# Editing a minibinder against a plasmid stabilization protein

The target was a plasmid stabilization protein from Bacillota.

Target sequence: MEYQVKLTDYAVEQLQEIVSYISNVLQSPETARRWLERVKLEISSLRTMPNRYPLTPEEPWRSEGIHKMPVENFLVYYCINESQRIVWVTVVVYGRRDQLQALRNMPKDQG

Starting binder sequence: EKLLSKEEAEEELERLIIFMHVVKNDHVESGDPEATEKFDAIADRAFARLGRVSNGHISDERLERVKERLIREFRRELRRYRRRQRRRNR

Backbone model:
Amino acid sequence: MEYQVKLTDYAVEQLQEIVSYISNVLQSPETARRWLERVKLEISSLRTMPNRYPLTPEEPWRSEGIHKMPVENFLVYYCINESQRIVWVTVVVYGRRDQLQALRNMPKDQG
Amino acid sequence: EKLLSKEEAEEELERLIIFMHVVKNDHVESGDPEATEKFDAIADRAFARLGRVSNGHISDERLERVKERLIREFRRELRRYRRRQRRRNR
Repeated sequence: MEYQVKLTDYAVEQLQEIVSYISNVLQSPETARRWLERVKLEISSLRTMPNRYPLTPEEPWRSEGIHKMPVENFLVYYCINESQRIVWVTVVVYGRRDQLQALRNMPKDQG
Repeated sequence: EKLLSKEEAEEELERLIIFMHVVKNDHVESGDPEATEKFDAIADRAFARLGRVSNGHISDERLERVKERLIREFRRELRRYRRRQRRRNR
């Protein structure tokens, strides 16, 4: 049984920032495109068995049900609404020093 | 002109290095430790250039010059790597 996978506006903004930086600052637009395609595939894989990645160890987010999926050098955080069968991707973090701030600032859904 | 703490400047530099790794990994074979060491040395030099700050603060103009140098060295090394790979593949 599949879940619907949705991204918050905040998560979309993070992806757009990464793509823009690789494309424009590093002048590598084809790399950015290929990277985004790989990330989108990994995110869409959460349609099935989204519990396969562990909860993040940090509280209160662990107790709030926030999962952490590593994708290359990035971390994708998400939560699962089991009753509605929705996976919400809440933030994409690209620096390990920024993990706690991103967790504090992310919305958990848009609805 | 904005002044940054050393910690803020290092975070900006680390962010650039993370994105540079995305580009490197798209072009450089993962099983090539000599190439990896060369790219790592580029990052180390950028941190060394940043670490020579007075008063624990750095201007955003100086940070941008360090970042620009890092990008130039990265592109140069990537071009060198591609030339080596072409010679091996011929």

All structures and effects on binding described here came from computation, not from experiment.

## 1. Leu16Lys, His21Trp, Asp26Ala

Together, Leu16Lys, His21Trp and Asp26Ala in binder helix 1 were predicted to weaken binding greatly. Leu16 had rested against target Tyr21, Asp26 had hydrogen-bonded to target Thr31 and paired with Arg34, and His21 had only grazed target Asn73. The mutant could not be placed reliably, so lost packing and charge pairing were only plausible causes. The starting sequence remained the working design.

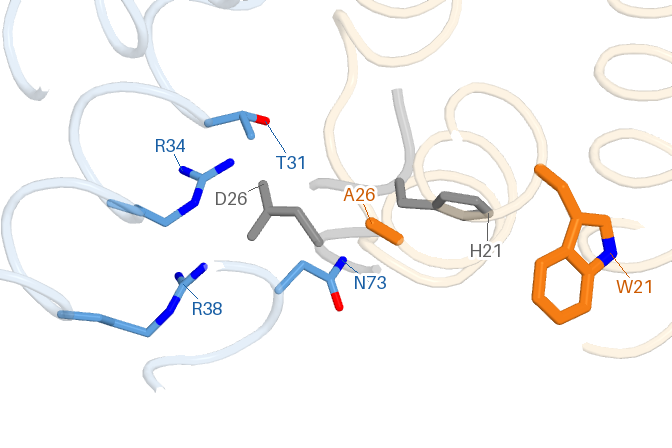
His21Trp and Asp26Ala overlaid on the earlier pose, with old side chains gray, new ones orange, and target Thr31, Arg34, Arg38 and Asn73 blue. Each close-up shows one of several predicted models, with close polar atoms joined by dashes; the text follows the consensus of the predictions, so the two can differ.

## 2. Phe19Trp

With Phe19Trp in helix 1, the modelled interface deteriorated sharply. Phenylalanine had nestled among target Ile18, Tyr21, Phe74 and Tyr94, whereas tryptophan kept only Tyr21. Its larger ring system probably did not fit this hydrophobic patch, and the edit was dropped.

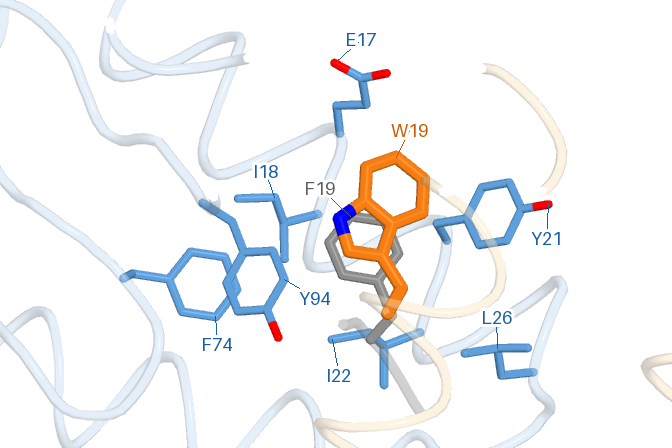
Phe19Trp among target Ile18, Tyr21, Phe74 and Tyr94.

## 3. Ile71Met

Ile71Met in helix 3 left predicted binding about the same and was not kept. Both side chains lay against target Leu26, suggesting that either nonpolar shape served. Binder Arg75 lost its packing against target Gln27 at no evident cost.

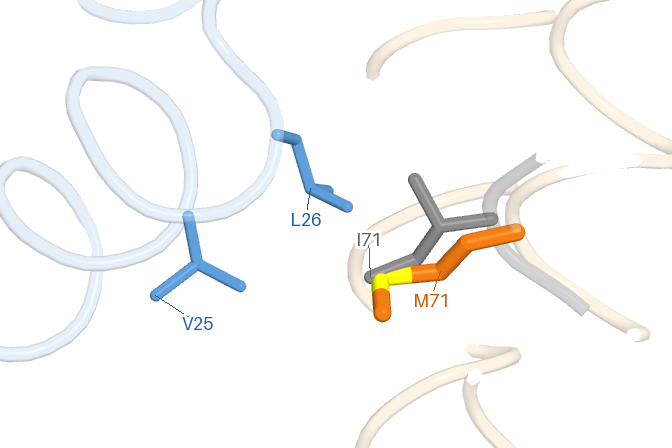
Ile71Met beside target Val25 and Leu26.

## 4. Glu14Gln

The helix 1 mutant Glu14Gln was about as likely to bind as the working design, by the model. Glutamate had formed a salt bridge with target Arg97, while neutral glutamine found no lasting partner. That charge pair apparently contributed little here, and Glu14 stayed.

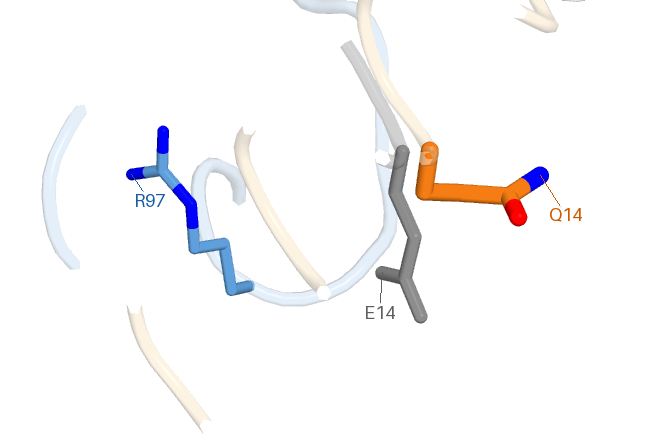
Glu14Gln with target Arg97.

## 5. Lys67Trp

Lys67Trp in helix 3 was expected to give a weaker binder and was set aside. Lysine and tryptophan each merely brushed target Tyr21, which explained little. Binder Ile71 lost its packing against target Leu26, so the bulky ring may have acted indirectly.

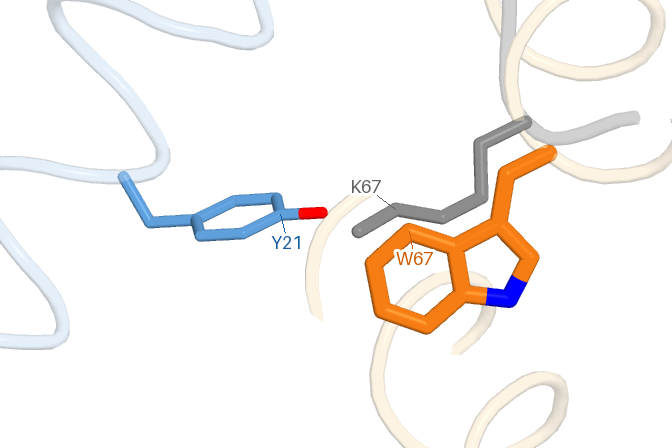
Lys67Trp near target Tyr21.

## 6. Glu10Arg

Reversing a helix 1 charge with Glu10Arg made little difference to predicted binding. Glutamate had scarcely reached target Arg97, and arginine made no persistent contact, as might be expected at the edge of an interface. The working design was unchanged.

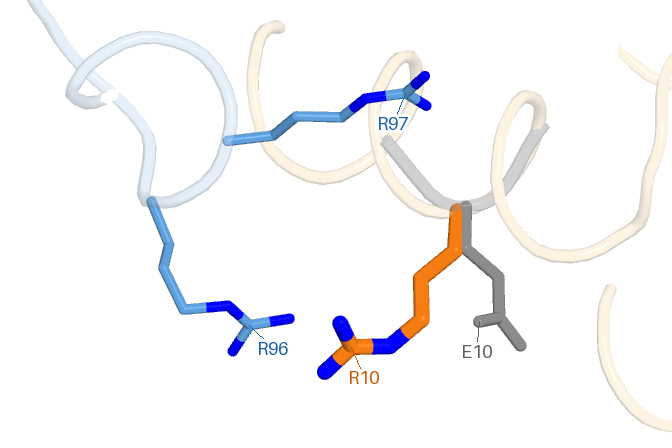
Glu10Arg with target Arg96 and Arg97.

## 7. Phe19Arg

Phe19Arg made the design far less likely to bind, by the model, and was discarded. It removed the ring that had contacted target Ile18, Tyr21, Phe74 and Tyr94, and no dependable bound arrangement emerged. Burying a charge among these largely nonpolar side chains was probably too costly.

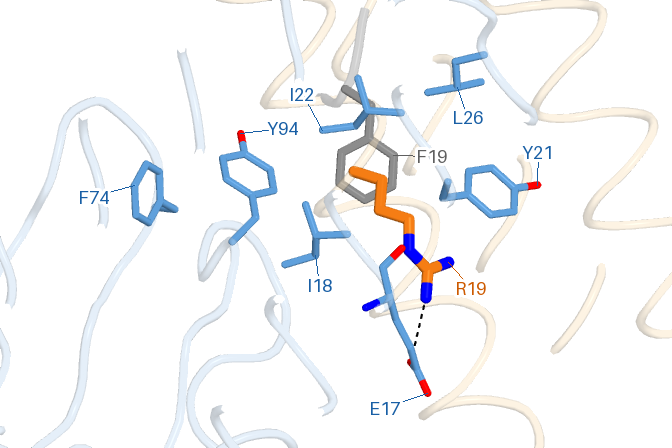
Phe19Arg with target Ile18, Tyr21, Phe74 and Tyr94.

## 8. Glu14Asp, Arg15Gly, Arg75Phe

Predicted binding was much weaker with Glu14Asp and Arg15Gly in helix 1 plus Arg75Phe in helix 3. Glu14 had paired with target Arg97, and Arg15 had engaged target Glu17 and Tyr94. Arg75 had hydrogen-bonded to target Gln27 and the Val25 backbone, which a phenyl ring cannot do. Glycine may also have loosened the helix, but the mutant's placement was uncertain and no single edit could be blamed. None was kept.

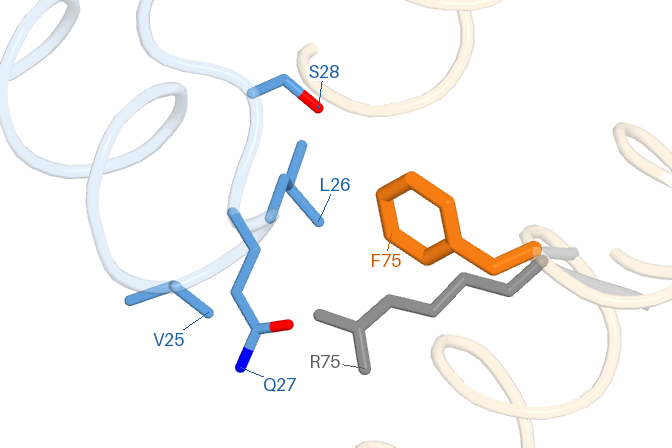
Arg75Phe overlaid on the earlier pose, with target Val25, Leu26, Gln27 and Ser28.

## 9. Glu10Lys

Glu10Lys left the modelled interface essentially as good as before and was not adopted. Like glutamate, lysine only skimmed target Arg97, again suggesting that charge at this position mattered little.

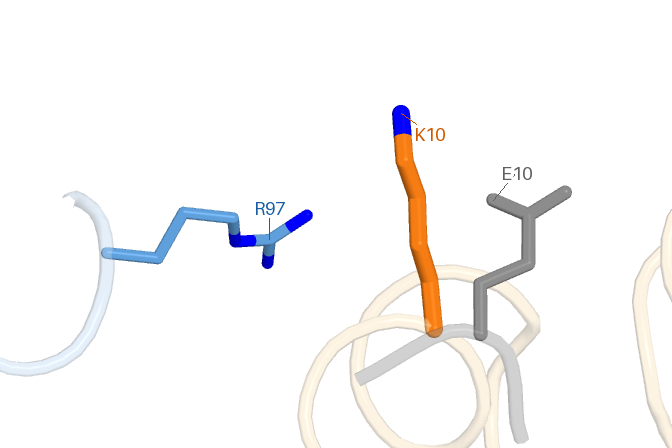
Glu10Lys near target Arg97.

## 10. Ile18Ala, Phe19Met, His27Arg

When Ile18Ala, Phe19Met and His27Arg were combined in helix 1, the modelled interface improved. Met19 retained target Ile18, Tyr21 and Phe74 and exchanged Tyr94 for Ile22. The smaller Ala18 kept target Tyr94 but gave up Phe74, while binder position 27 still hardly met target Thr31. Flexible methionine may have followed the patch more closely than a rigid ring, although its effect was not isolated. This mutant became the working design.

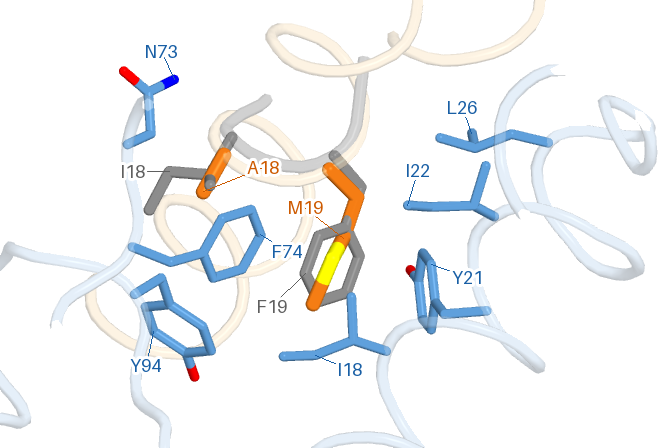
Phe19Met and Ile18Ala among target Ile18, Tyr21, Ile22, Phe74 and Tyr94.

## 11. Val22Ala

Val22Ala in helix 1 was predicted to weaken binding. Valine had sat against target Ile22, Trp35 and Phe74, all of which alanine only just reached. Trimming the side chain probably left a hydrophobic hollow underfilled, and Val22 stayed.

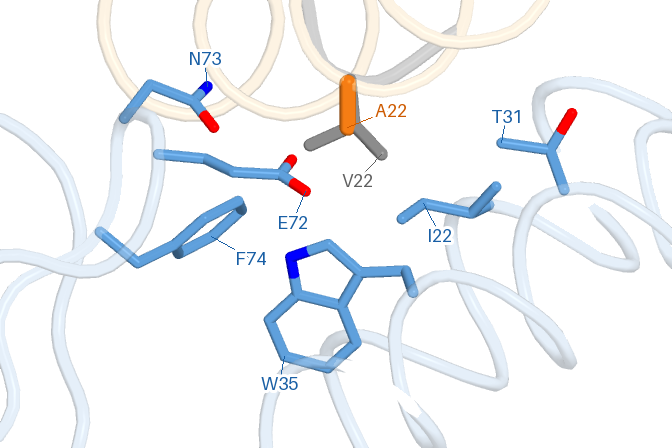
Val22Ala facing target Ile22, Trp35 and Phe74.

## 12. Glu10Met, Glu11Tyr, Glu14Trp

The helix 1 mutant carrying Glu10Met, Glu11Tyr and Glu14Trp was expected to be a weaker binder and was dropped. In the working design, all three glutamates contacted target Arg97, with Glu10 and Glu14 forming salt bridges. Tyr11 leaned on target Asp98 instead, and Met10 and Trp14 had no stable partners. Removing the whole acidic cluster may have cost more than the earlier single replacements.

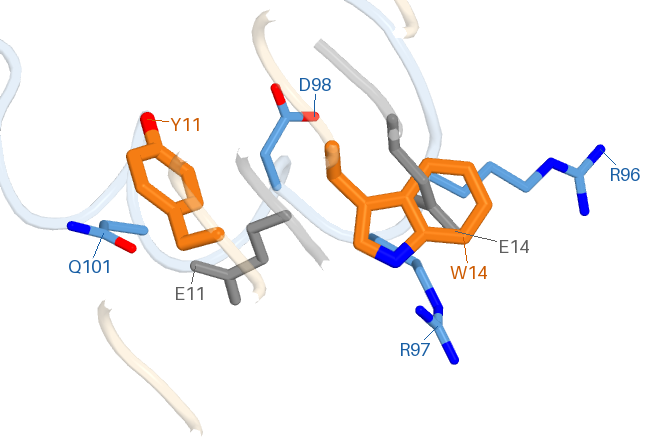
Glu14Trp and Glu11Tyr with target Arg96, Arg97, Asp98 and Gln101.

## 13. Glu14Leu, Arg15Met, Val23Leu

With Glu14Leu, Arg15Met and Val23Leu in helix 1, the modelled interface deteriorated. Leu14 touched target Arg97 without the salt bridge, and Met15 only grazed target Tyr94, as Arg15 by then did. Leu23 kept target Thr31 but lost Leu26. Binder Arg75 traded packing against target Gln27 for a hydrogen bond to the Leu26 backbone. Any of these losses could have contributed, and the edits were not kept.

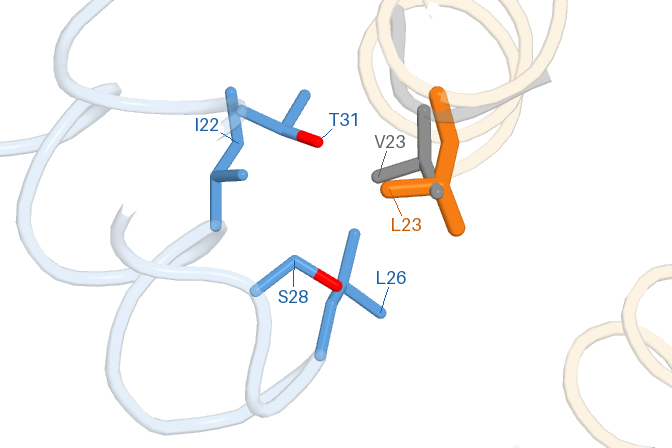
Val23Leu beside target Ile22, Leu26, Ser28 and Thr31.

## 14. Arg15Lys, Val23Met, Ile71Lys

Arg15Lys, Val23Met and Ile71Lys were jointly predicted to strengthen binding. Where arginine had made only glancing contact, Lys15 formed a salt bridge with target Glu17 and lay along Tyr21 and Tyr94, a natural fit for a charged tip on a hydrocarbon stem. Met23 kept target Thr31 and swapped Leu26 for Ser28, while position 71 in helix 3 remained marginal.

New hydrogen bonds joined the binder's Ala18 backbone, Asn25 and Arg27 to target Asn73, Glu72 and Thr31, respectively. All three edits entered the working design.

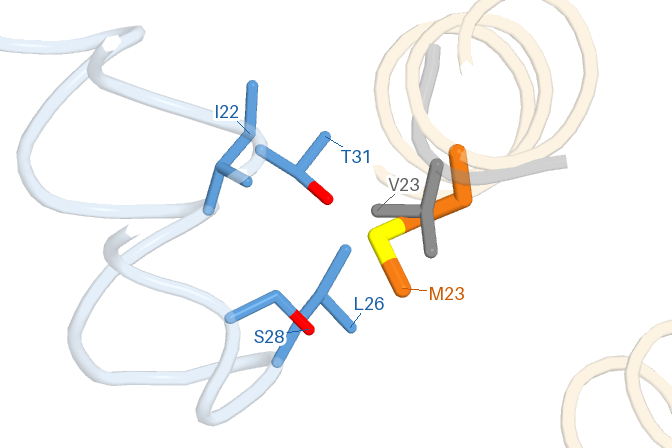
Val23Met beside target Ile22, Leu26, Ser28 and Thr31.

## 15. Met23Val

After the reversion Met23Val, predicted binding was stronger still. Valine gave up target Ser28 and Thr31 and recovered Leu26, a nonpolar partner that both leucine and methionine had missed, which may explain the preference. Elsewhere, binder Glu11 and Met19 gained packing against target Arg97 and Phe74, respectively, and Glu12 hydrogen-bonded to target Tyr21, although Arg27 lost its bond.

The previous gain therefore probably came from Arg15Lys, Ile71Lys or both. This mutant became the working design.

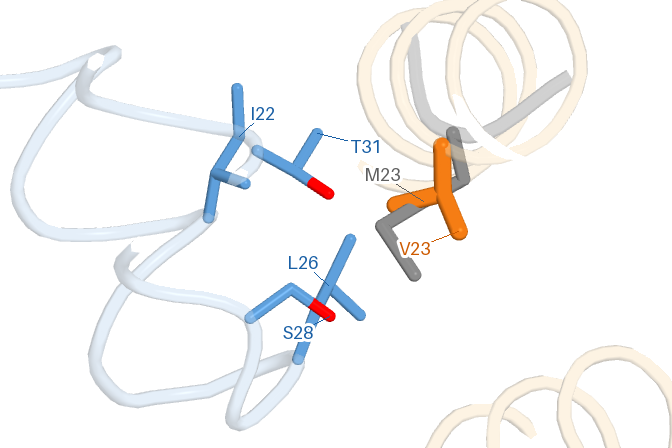
Met23Val beside target Ile22, Leu26, Ser28 and Thr31.

## 16. Glu12Asp, Glu14Lys, Ala18Gly

Glu12Asp, Glu14Lys and Ala18Gly in helix 1 made the mutant much less likely to bind, by the model. The shorter Asp12 lost the hydrogen bond to target Tyr21. Glu14 had bonded to the backbone of target Arg96 and Arg97, whereas Lys14 hardly engaged the target, perhaps repelled by those arginines. Gly18 lost alanine's packing against target Tyr94 and its backbone bond to Asn73. These effects could not be separated, and none of the edits was carried forward.

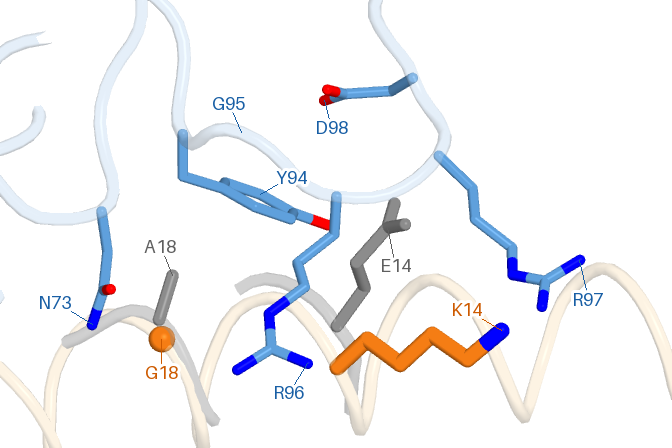
Glu14Lys and Ala18Gly with target Asn73, Tyr94, Arg96 and Arg97.

## The final design and what the target wants

Mutant 15 was the best overall and was expected to be a far stronger binder than the start. It carried Arg15Lys, Ile18Ala, Phe19Met, His27Arg and Ile71Lys.

Final binder sequence: EKLLSKEEAEEELEKLIAMMHVVKNDRVESGDPEATEKFDAIADRAFARLGRVSNGHISDERLERVKERLKREFRRELRRYRRRQRRRNR

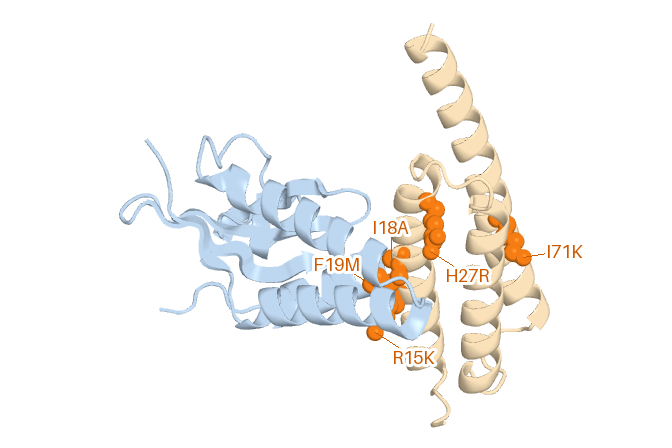
The final complex, with the target pale blue, the binder pale orange and side chains that differ from the start as orange spheres.

The predictions favored a closely fitted hydrophobic center on binder helix 1. Met19 covered target Ile18, Tyr21, Ile22, Phe74 and Tyr94, Val22 met target Ile22, Trp35 and Phe74, and Met20 and Val23 rested against target Leu26. Single edits supported both valines, while Met19 and the small Ala18 were favored only as part of a group. From helix 2, the unedited Ile42, Arg45 and Arg49 contacted target Leu26, Gln27 and Val25, respectively.

Around that center, the favored design offered complementary polar groups: Lys15 for target Glu17, Glu12 for target Tyr21, Asp26 for target Thr31 and Arg34, and glutamates at 11 and 14 for the target's Arg97 loop. Binder positions 10 and 71 appeared tolerant.

The predictions argued against tryptophan or arginine at binder position 19, shrinking 22, lengthening 23 and tryptophan at 67. Less certainly, because those edits came in groups, they also disfavored stripping the acidic cluster or placing glycine in the binding helix.